Target, the PrcB C-terminal sequence from Noviherbaspirillum humi: MPSNSSFQASQSLSGTAPVQSLPFETLDRSSYSGVEQPLLTVVRDQNGWSDLWRVHTRLITPAPSQPSVDLARQMVIGVFAGTKPNGCHGIQVREITLDQGVMTVRYQEETPGPQSMCAQALTAPSHLITTAAFAGEVRFLKQP

Starting nanobody, numbered sequentially along its chain: EVQLVESGGGLVQAGGSLRLSCVASGITLGDYFMAWYRQPPGNERDWVATISKDGTAYADSVKGRFTVSRDNAKNTLYLQMNSLEPEDTATYYCWDLLENIWGQGTLVTVSS

Predicted starting complex, target first:
Amino acid sequence: MPSNSSFQASQSLSGTAPVQSLPFETLDRSSYSGVEQPLLTVVRDQNGWSDLWRVHTRLITPAPSQPSVDLARQMVIGVFAGTKPNGCHGIQVREITLDQGVMTVRYQEETPGPQSMCAQALTAPSHLITTAAFAGEVRFLKQP
Amino acid sequence: EVQLVESGGGLVQAGGSLRLSCVASGITLGDYFMAWYRQPPGNERDWVATISKDGTAYADSVKGRFTVSRDNAKNTLYLQMNSLEPEDTATYYCWDLLENIWGQGTLVTVSS
């Protein structure tokens, strides 16, 4: 008599493979980054982190202390909007997912809404976060 | 004087490939952040890829089709572009974080 154990051989044809959402923590969020171009980047070593932080904070006096990151276990992700004409712009990481060995960083740029009242000064919005170290491919996807 | 000079652009049919080069002079390309951008006709300049000492990052729109690399002996940054689509038509620029400098750009036109 055939048994029902044969669906182990059929494997998980109907199963949904969930996209793995990864936690992250904010290291810094600023409207006045010294990184004046749109830039999306991953930092995995101390020299890179120190160089990015130095450029990022070059316009701020006194220079803020660089956040400590355990780069053996963590990495830094930076999203920089570049120079914007007013204070209503922003940028932030919304979600990090891992799917089939590829990490996707989803980020959003905030723009002025209709009838927004905005400080009339140049800004350069940024968001720096830390997450678990990942050596594989990292992609950045801008959300609406 | 510090300069970045892009080259390798041209006209290519959809599905084709191009390799862009960005040659630096007056600085030594190190382990620091460099990036490729593109500006489609009538549009703003968009980020494409970043390379640093420990890796690369790519816009999702170039998923698996573009590869950034560098040759420090030649002081050159590369962008290998495969499976080109008409939406990849743009002027491509390289940029260096530490010096905050741009190249003049190289035009890529992808026809269908």

The target site combined strand residues L39 to V42 and V138 to L141, helical residues D51, L52, R54 and V55, and loops including V35 to P38, R44 and D45. All structures and outcomes here came from a predictive model, and real binding may differ. Each variant was built on and compared with the current lead, initially the starting nanobody.

## Variant 1: CDR1

Y32G was predicted to strengthen binding and became the current lead. The tyrosine had rested against target D51, whereas glycine made no stable contact, and binder L97 also left target V35. Lost contacts do not explain a gain, though glycine's flexibility may have suited the loop.

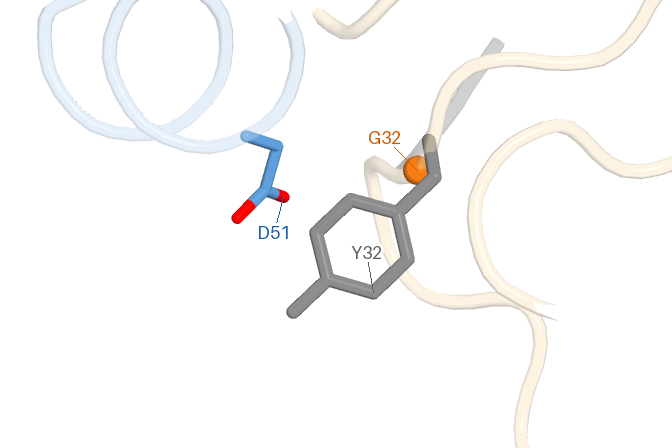
Y32G beside target D51, with the old side chain gray, the new orange and target residues blue. These views use one predicted model apiece and draw its polar contacts as dashes; the description keeps to bonds found in a majority of the models.

## Variant 2: CDR1 and CDR3

F33L+L98I was computed to be unfavorable. Binder F33 had reached target T41, V43, G48 and L52; the smaller leucine met only L39 and T41. Isoleucine still lay against target D51, while binder S52 lost its hydrogen bond to the target V42 backbone. Either edit could have been responsible.

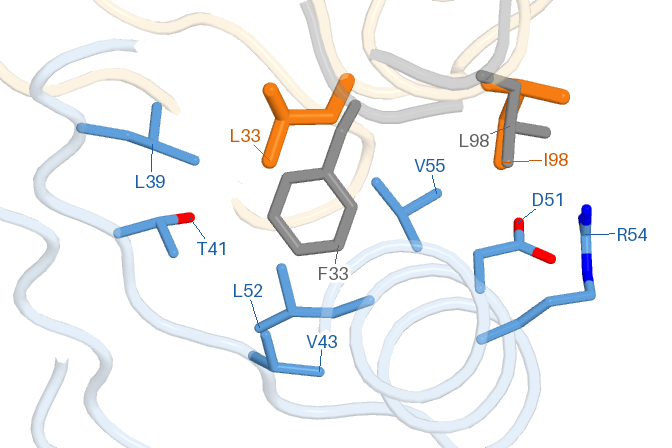
F33L+L98I near target L39, T41, V43, D51 and L52.

## Variant 3: CDR2 and CDR3

Y58W+L98R was expected to reduce affinity. Tryptophan gave up the tyrosine's light contact with target V138 to F140. Arginine stayed against target D51 and added a backbone hydrogen bond with target R54, but the nanobody shifted, taking its F33 off target V43, G48 and L52. The bulkier pair may have fitted the original pose poorly.

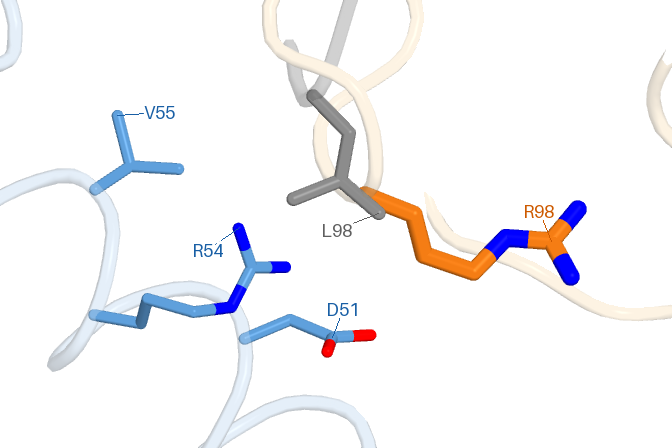
L98R with target D51, R54 and V55.

## Variant 4: CDR2 and CDR3

G55T+L97F was predicted to strengthen binding, and both edits were carried forward. Where glycine had only grazed target V42 and R44, threonine packed against both and hydrogen-bonded to R44. Phenylalanine kept the leucine's contacts with target L52 and V55 and added V35 and L39, plausibly filling this hydrophobic patch better. Binder Y58 gained backbone pairing with target V138, although binder S52 and D54 lost hydrogen bonds. The two edits' contributions could not be separated.

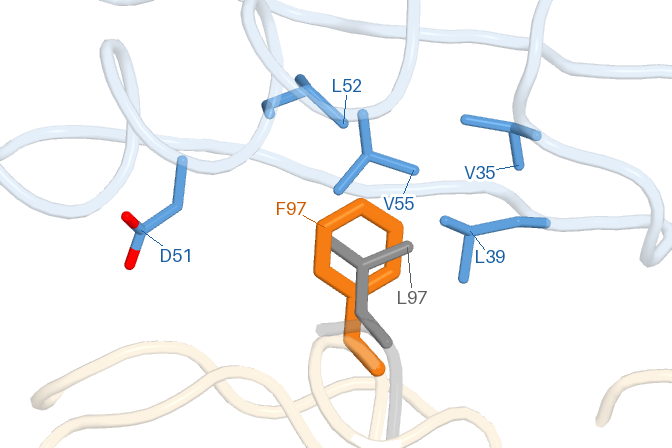
L97F among target V35, L39, D51, L52 and V55.

## Variant 5: CDR1

M34T was computed to be strongly unfavorable. Neither residue held a target contact, and the only loss was binder T50 packing against target T41. Position 34 usually points into a nanobody's core, so a short polar residue may have undermined support for the loops.

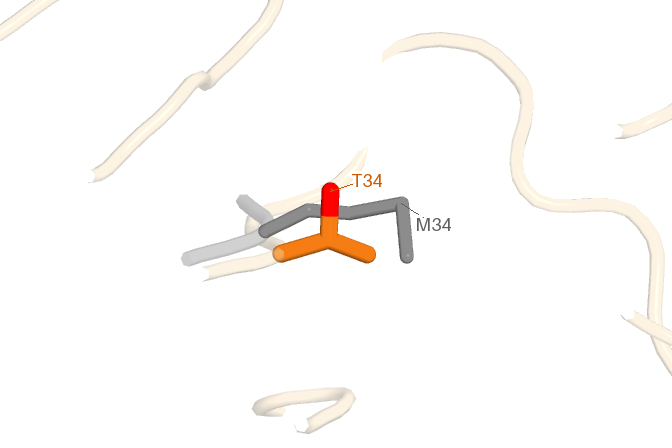
M34T, with no target residue close enough to draw.

## Variant 6: CDR2

A57S+A59Y was expected to reduce affinity sharply. Serine kept the alanine's contact with target F140, and tyrosine merely brushed target Y107, F140 and K142. Binder K63 gained a salt bridge to target E137, but binder Y58 lost its backbone pairing with target V138, and packing on target T41 and L52 loosened. Disturbed strand pairing may have outweighed the new charge pair.

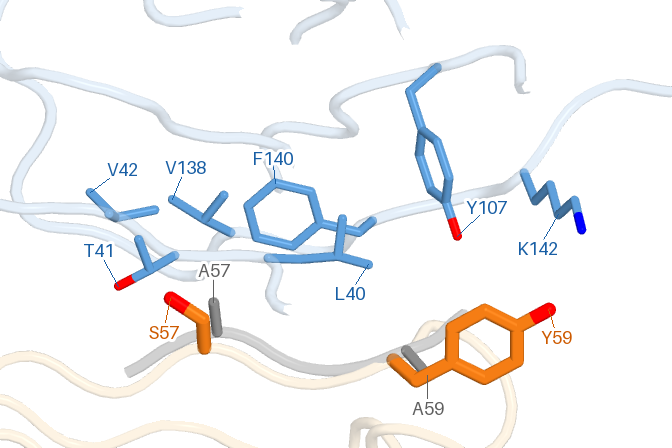
A57S+A59Y near target L40 to V42, Y107, V138, F140 and K142.

## Variant 7: CDR2 and CDR3

A59L+L98D brought a large predicted weakening of binding. Like alanine, L59 only skimmed target F140. Aspartate formed a salt bridge with target R54 but replaced packing against target D51 with a probably repulsive meeting of negative charges. Binder Y58 again lost its pairing with target V138, a change shared by both variants that enlarged position 59.

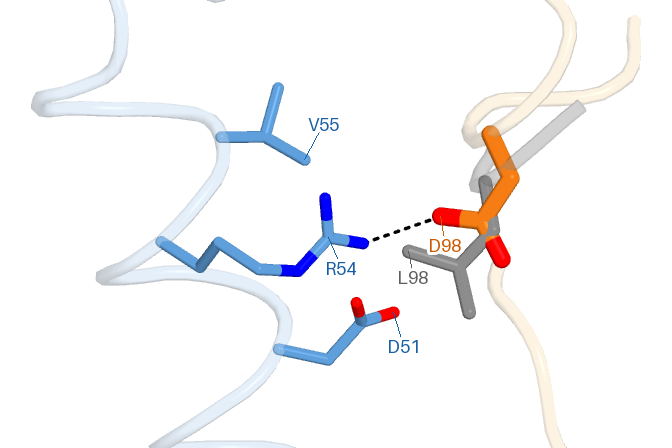
L98D beside target D51, R54 and V55.

## Variant 8: CDR1 and CDR3

M34T+E99G was computed to be highly unfavorable. Neither position touched the target steadily before or after, yet binder T50 slipped off target T41 and binder W95 off target L39. M34T alone had already fared badly, leaving the effect of E99G unclear.

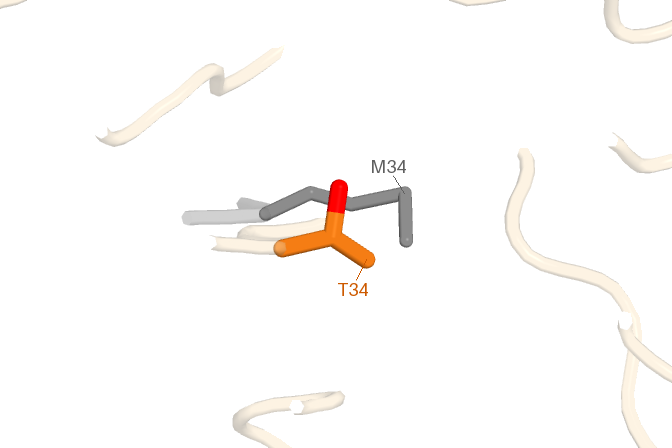
M34T, with no target residue within drawing range.

## Variant 9: CDR3

L98H was predicted to weaken binding greatly. Leucine had lain against target D51, but the histidine variant could not be placed reliably, so its contacts were unknown. Leucine's shape may matter here, since every variant replacing it scored below the current lead, although only this one isolated the position.

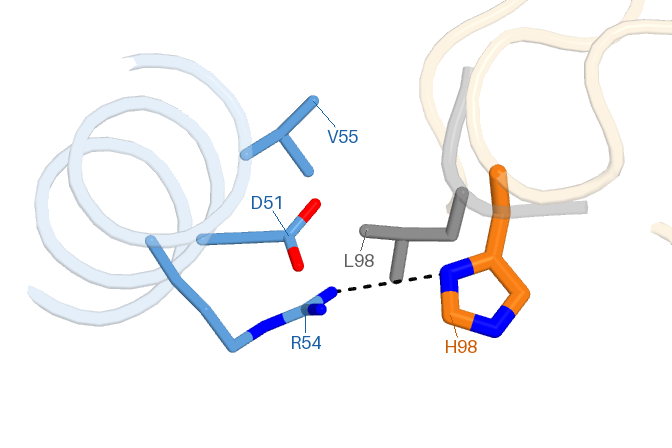
L98H with target D51, R54 and V55.

## Variant 10: CDR2

T55K+T56I was expected to reduce affinity severely, and its position on the target was uncertain. Binder T55 had fitted against target V42 and R44, while binder T56 had just grazed target V138. A long, positive lysine beside R44 could have been repelled, but this remained conjecture.

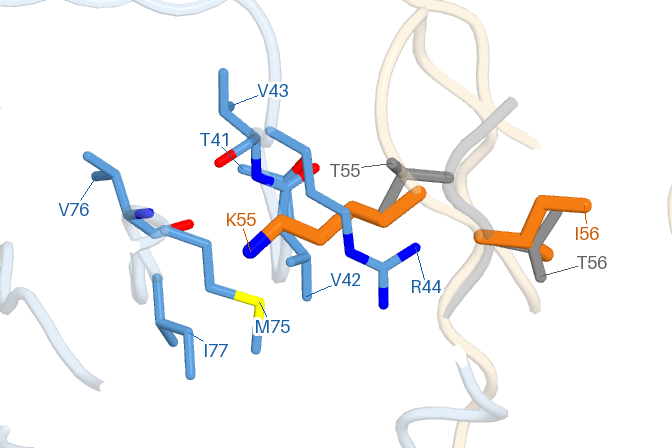
T55K+T56I laid onto the earlier design's pose, near target T41 to R44 and M75 to I77.

## Variant 11: CDR2 and CDR3

For T55S+N100H, the computed effect was very unfavorable. Serine kept the hydrogen bond to target R44 and the contact with V42 but no longer packed against R44, perhaps for want of threonine's methyl group. Position 100 traded a faint contact with target Q37 for one with target V55, and may also have contributed.

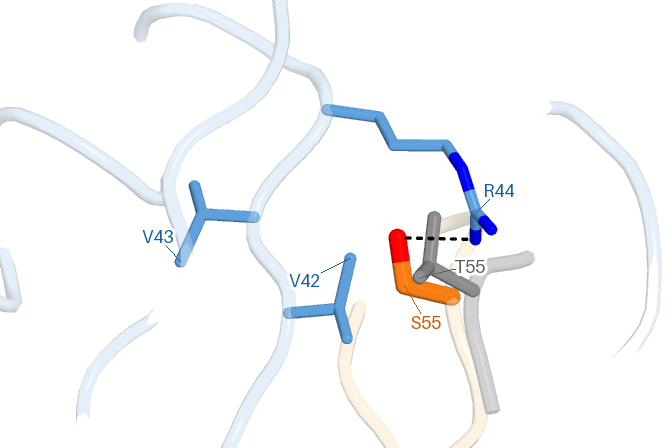
T55S beside target V42, V43 and R44.

## Variant 12: CDR2

S52A left predicted binding essentially unchanged and was not kept. Serine had lightly touched target V42, D45 and G48, and alanine only V42. Binder T55 gained a hydrogen bond to the V42 backbone, possibly compensating. Binder T50 lost its packing on target T41 here too, so that loss alone was unlikely to explain the earlier large drops.

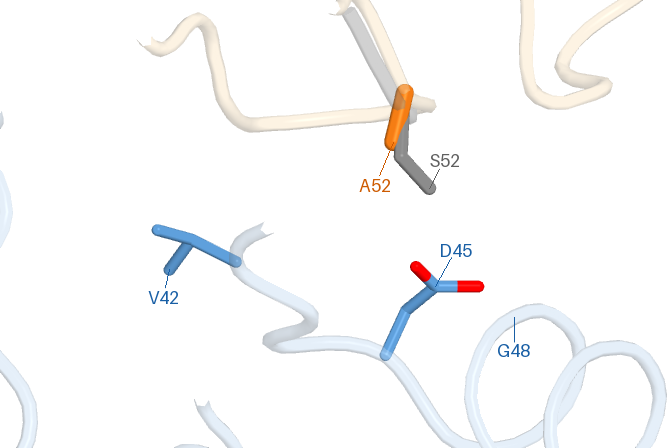
S52A near target V42, D45 and G48.

## Variant 13: CDR2

T50N was predicted to weaken binding drastically, and no dependable pose emerged. Threonine had hydrogen-bonded to the target L40 backbone while packing against target T41. Asparagine can also donate hydrogen bonds, but its longer reach probably did not suit this close fit.

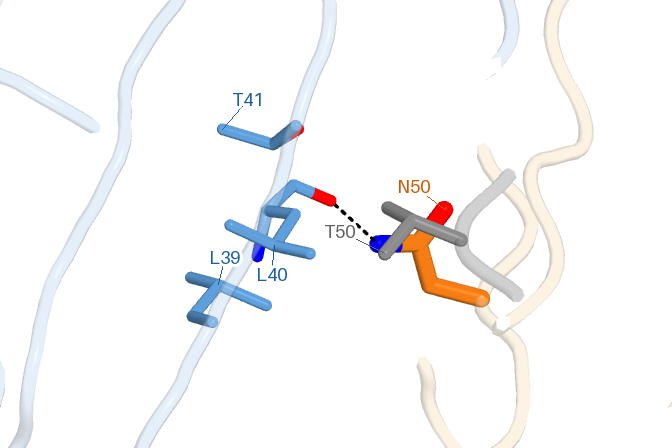
T50N beside target L39, L40 and T41.

## Variant 14: CDR2

A57L was expected to reduce affinity greatly. Leucine added target T41 and V42 to the alanine's contact with F140, but the pose moved. Binder W47 left target F140, binder F33 left target L52, and binder T50 lost its hydrogen bond to target L40. The larger side chain apparently acted as a wedge.

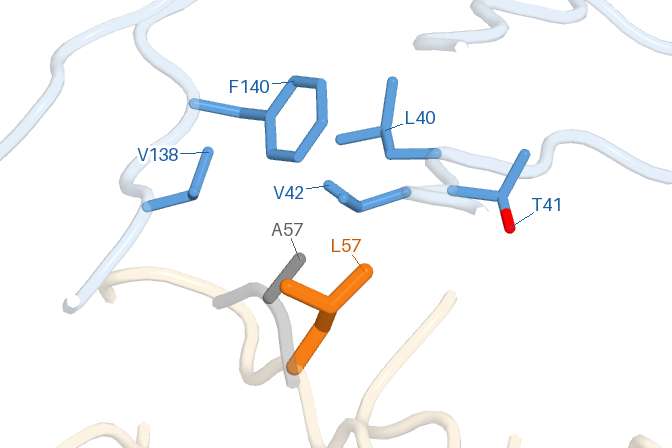
A57L among target L40 to V42, V138 and F140.

## Variant 15: CDR2

T55N was computed to be unfavorable. Asparagine kept threonine's packing and hydrogen bond with target R44 and added a hydrogen bond to target D45, but let go of target V42. The extra polar contact seemingly could not replace the nonpolar one.

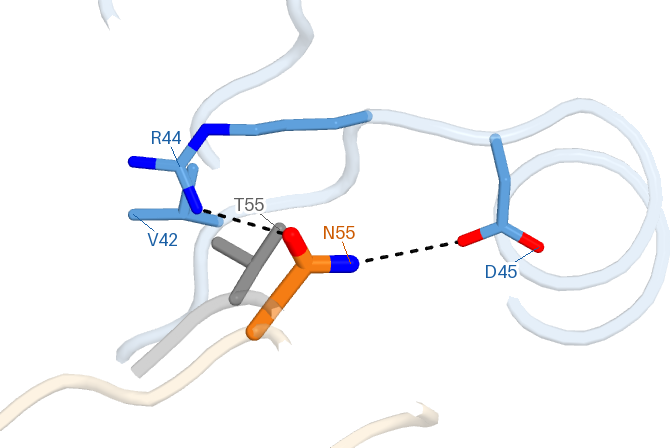
T55N with target V42, R44 and D45.

## Variant 16: CDR1 and CDR2

F33L+T56D was predicted to strengthen binding and became the current lead. Leucine exchanged the phenylalanine's contacts with target V43, G48 and L52 for T41, while aspartate, like threonine, only skimmed target V138. Binder S52 regained its hydrogen bond to the target V42 backbone, and binder D54 its backbone hydrogen bond to target R44, suggesting a better seated CDR2. F33L had fared differently with L98I in an earlier lead, so its own effect remained unresolved.

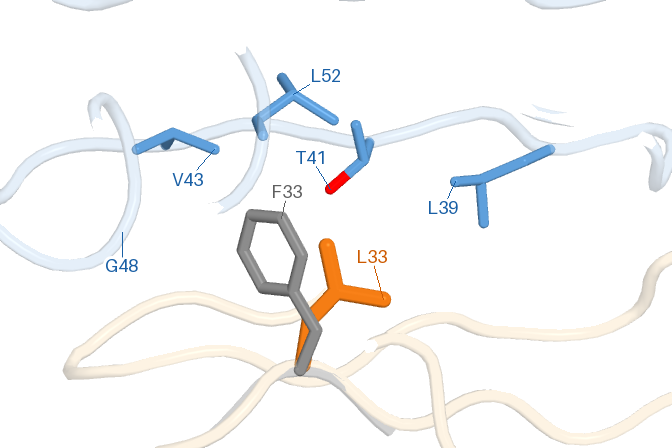
F33L near target L39, T41, V43, G48 and L52.

## What the target wants

The best design carried Y32G+F33L+G55T+T56D+L97F. Its interface was modelled with confidence, and it was predicted to bind far more strongly than the starting nanobody.

Final sequence: EVQLVESGGGLVQAGGSLRLSCVASGITLGDGLMAWYRQPPGNERDWVATISKDTDAYADSVKGRFTVSRDNAKNTLYLQMNSLEPEDTATYYCWDFLENIWGQGTLVTVSS

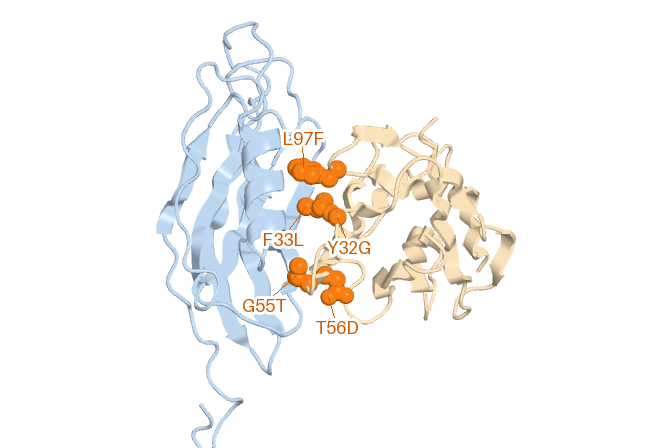
The final complex, with the target pale blue, the binder pale orange and side chains that differ from the start as orange spheres.

The predictions favored close pairing with the target's strands. Binder Y58 and D60 made backbone hydrogen bonds with target V138 and F140, while binder Y37, T50 and S52 bonded to the target backbone at P38, L40 and V42. Binder W47 and W95, never edited, added aromatic packing around target L39.

Preferred binder side chains were threonine at 50, threonine at 55 to cover target V42 and R44, and small alanines at 57 and 59. The favored designs also had an aromatic F97 on target V35, L39, L52 and V55, leucine at 98 against target D51, methionine at 34 and glycine at 32. The evidence for 59 and 97, as for L33 and D56, came only from paired edits. The predictions argued against bulk beside the paired strands, a small polar residue at 34, and new polar contacts gained at the expense of snug packing.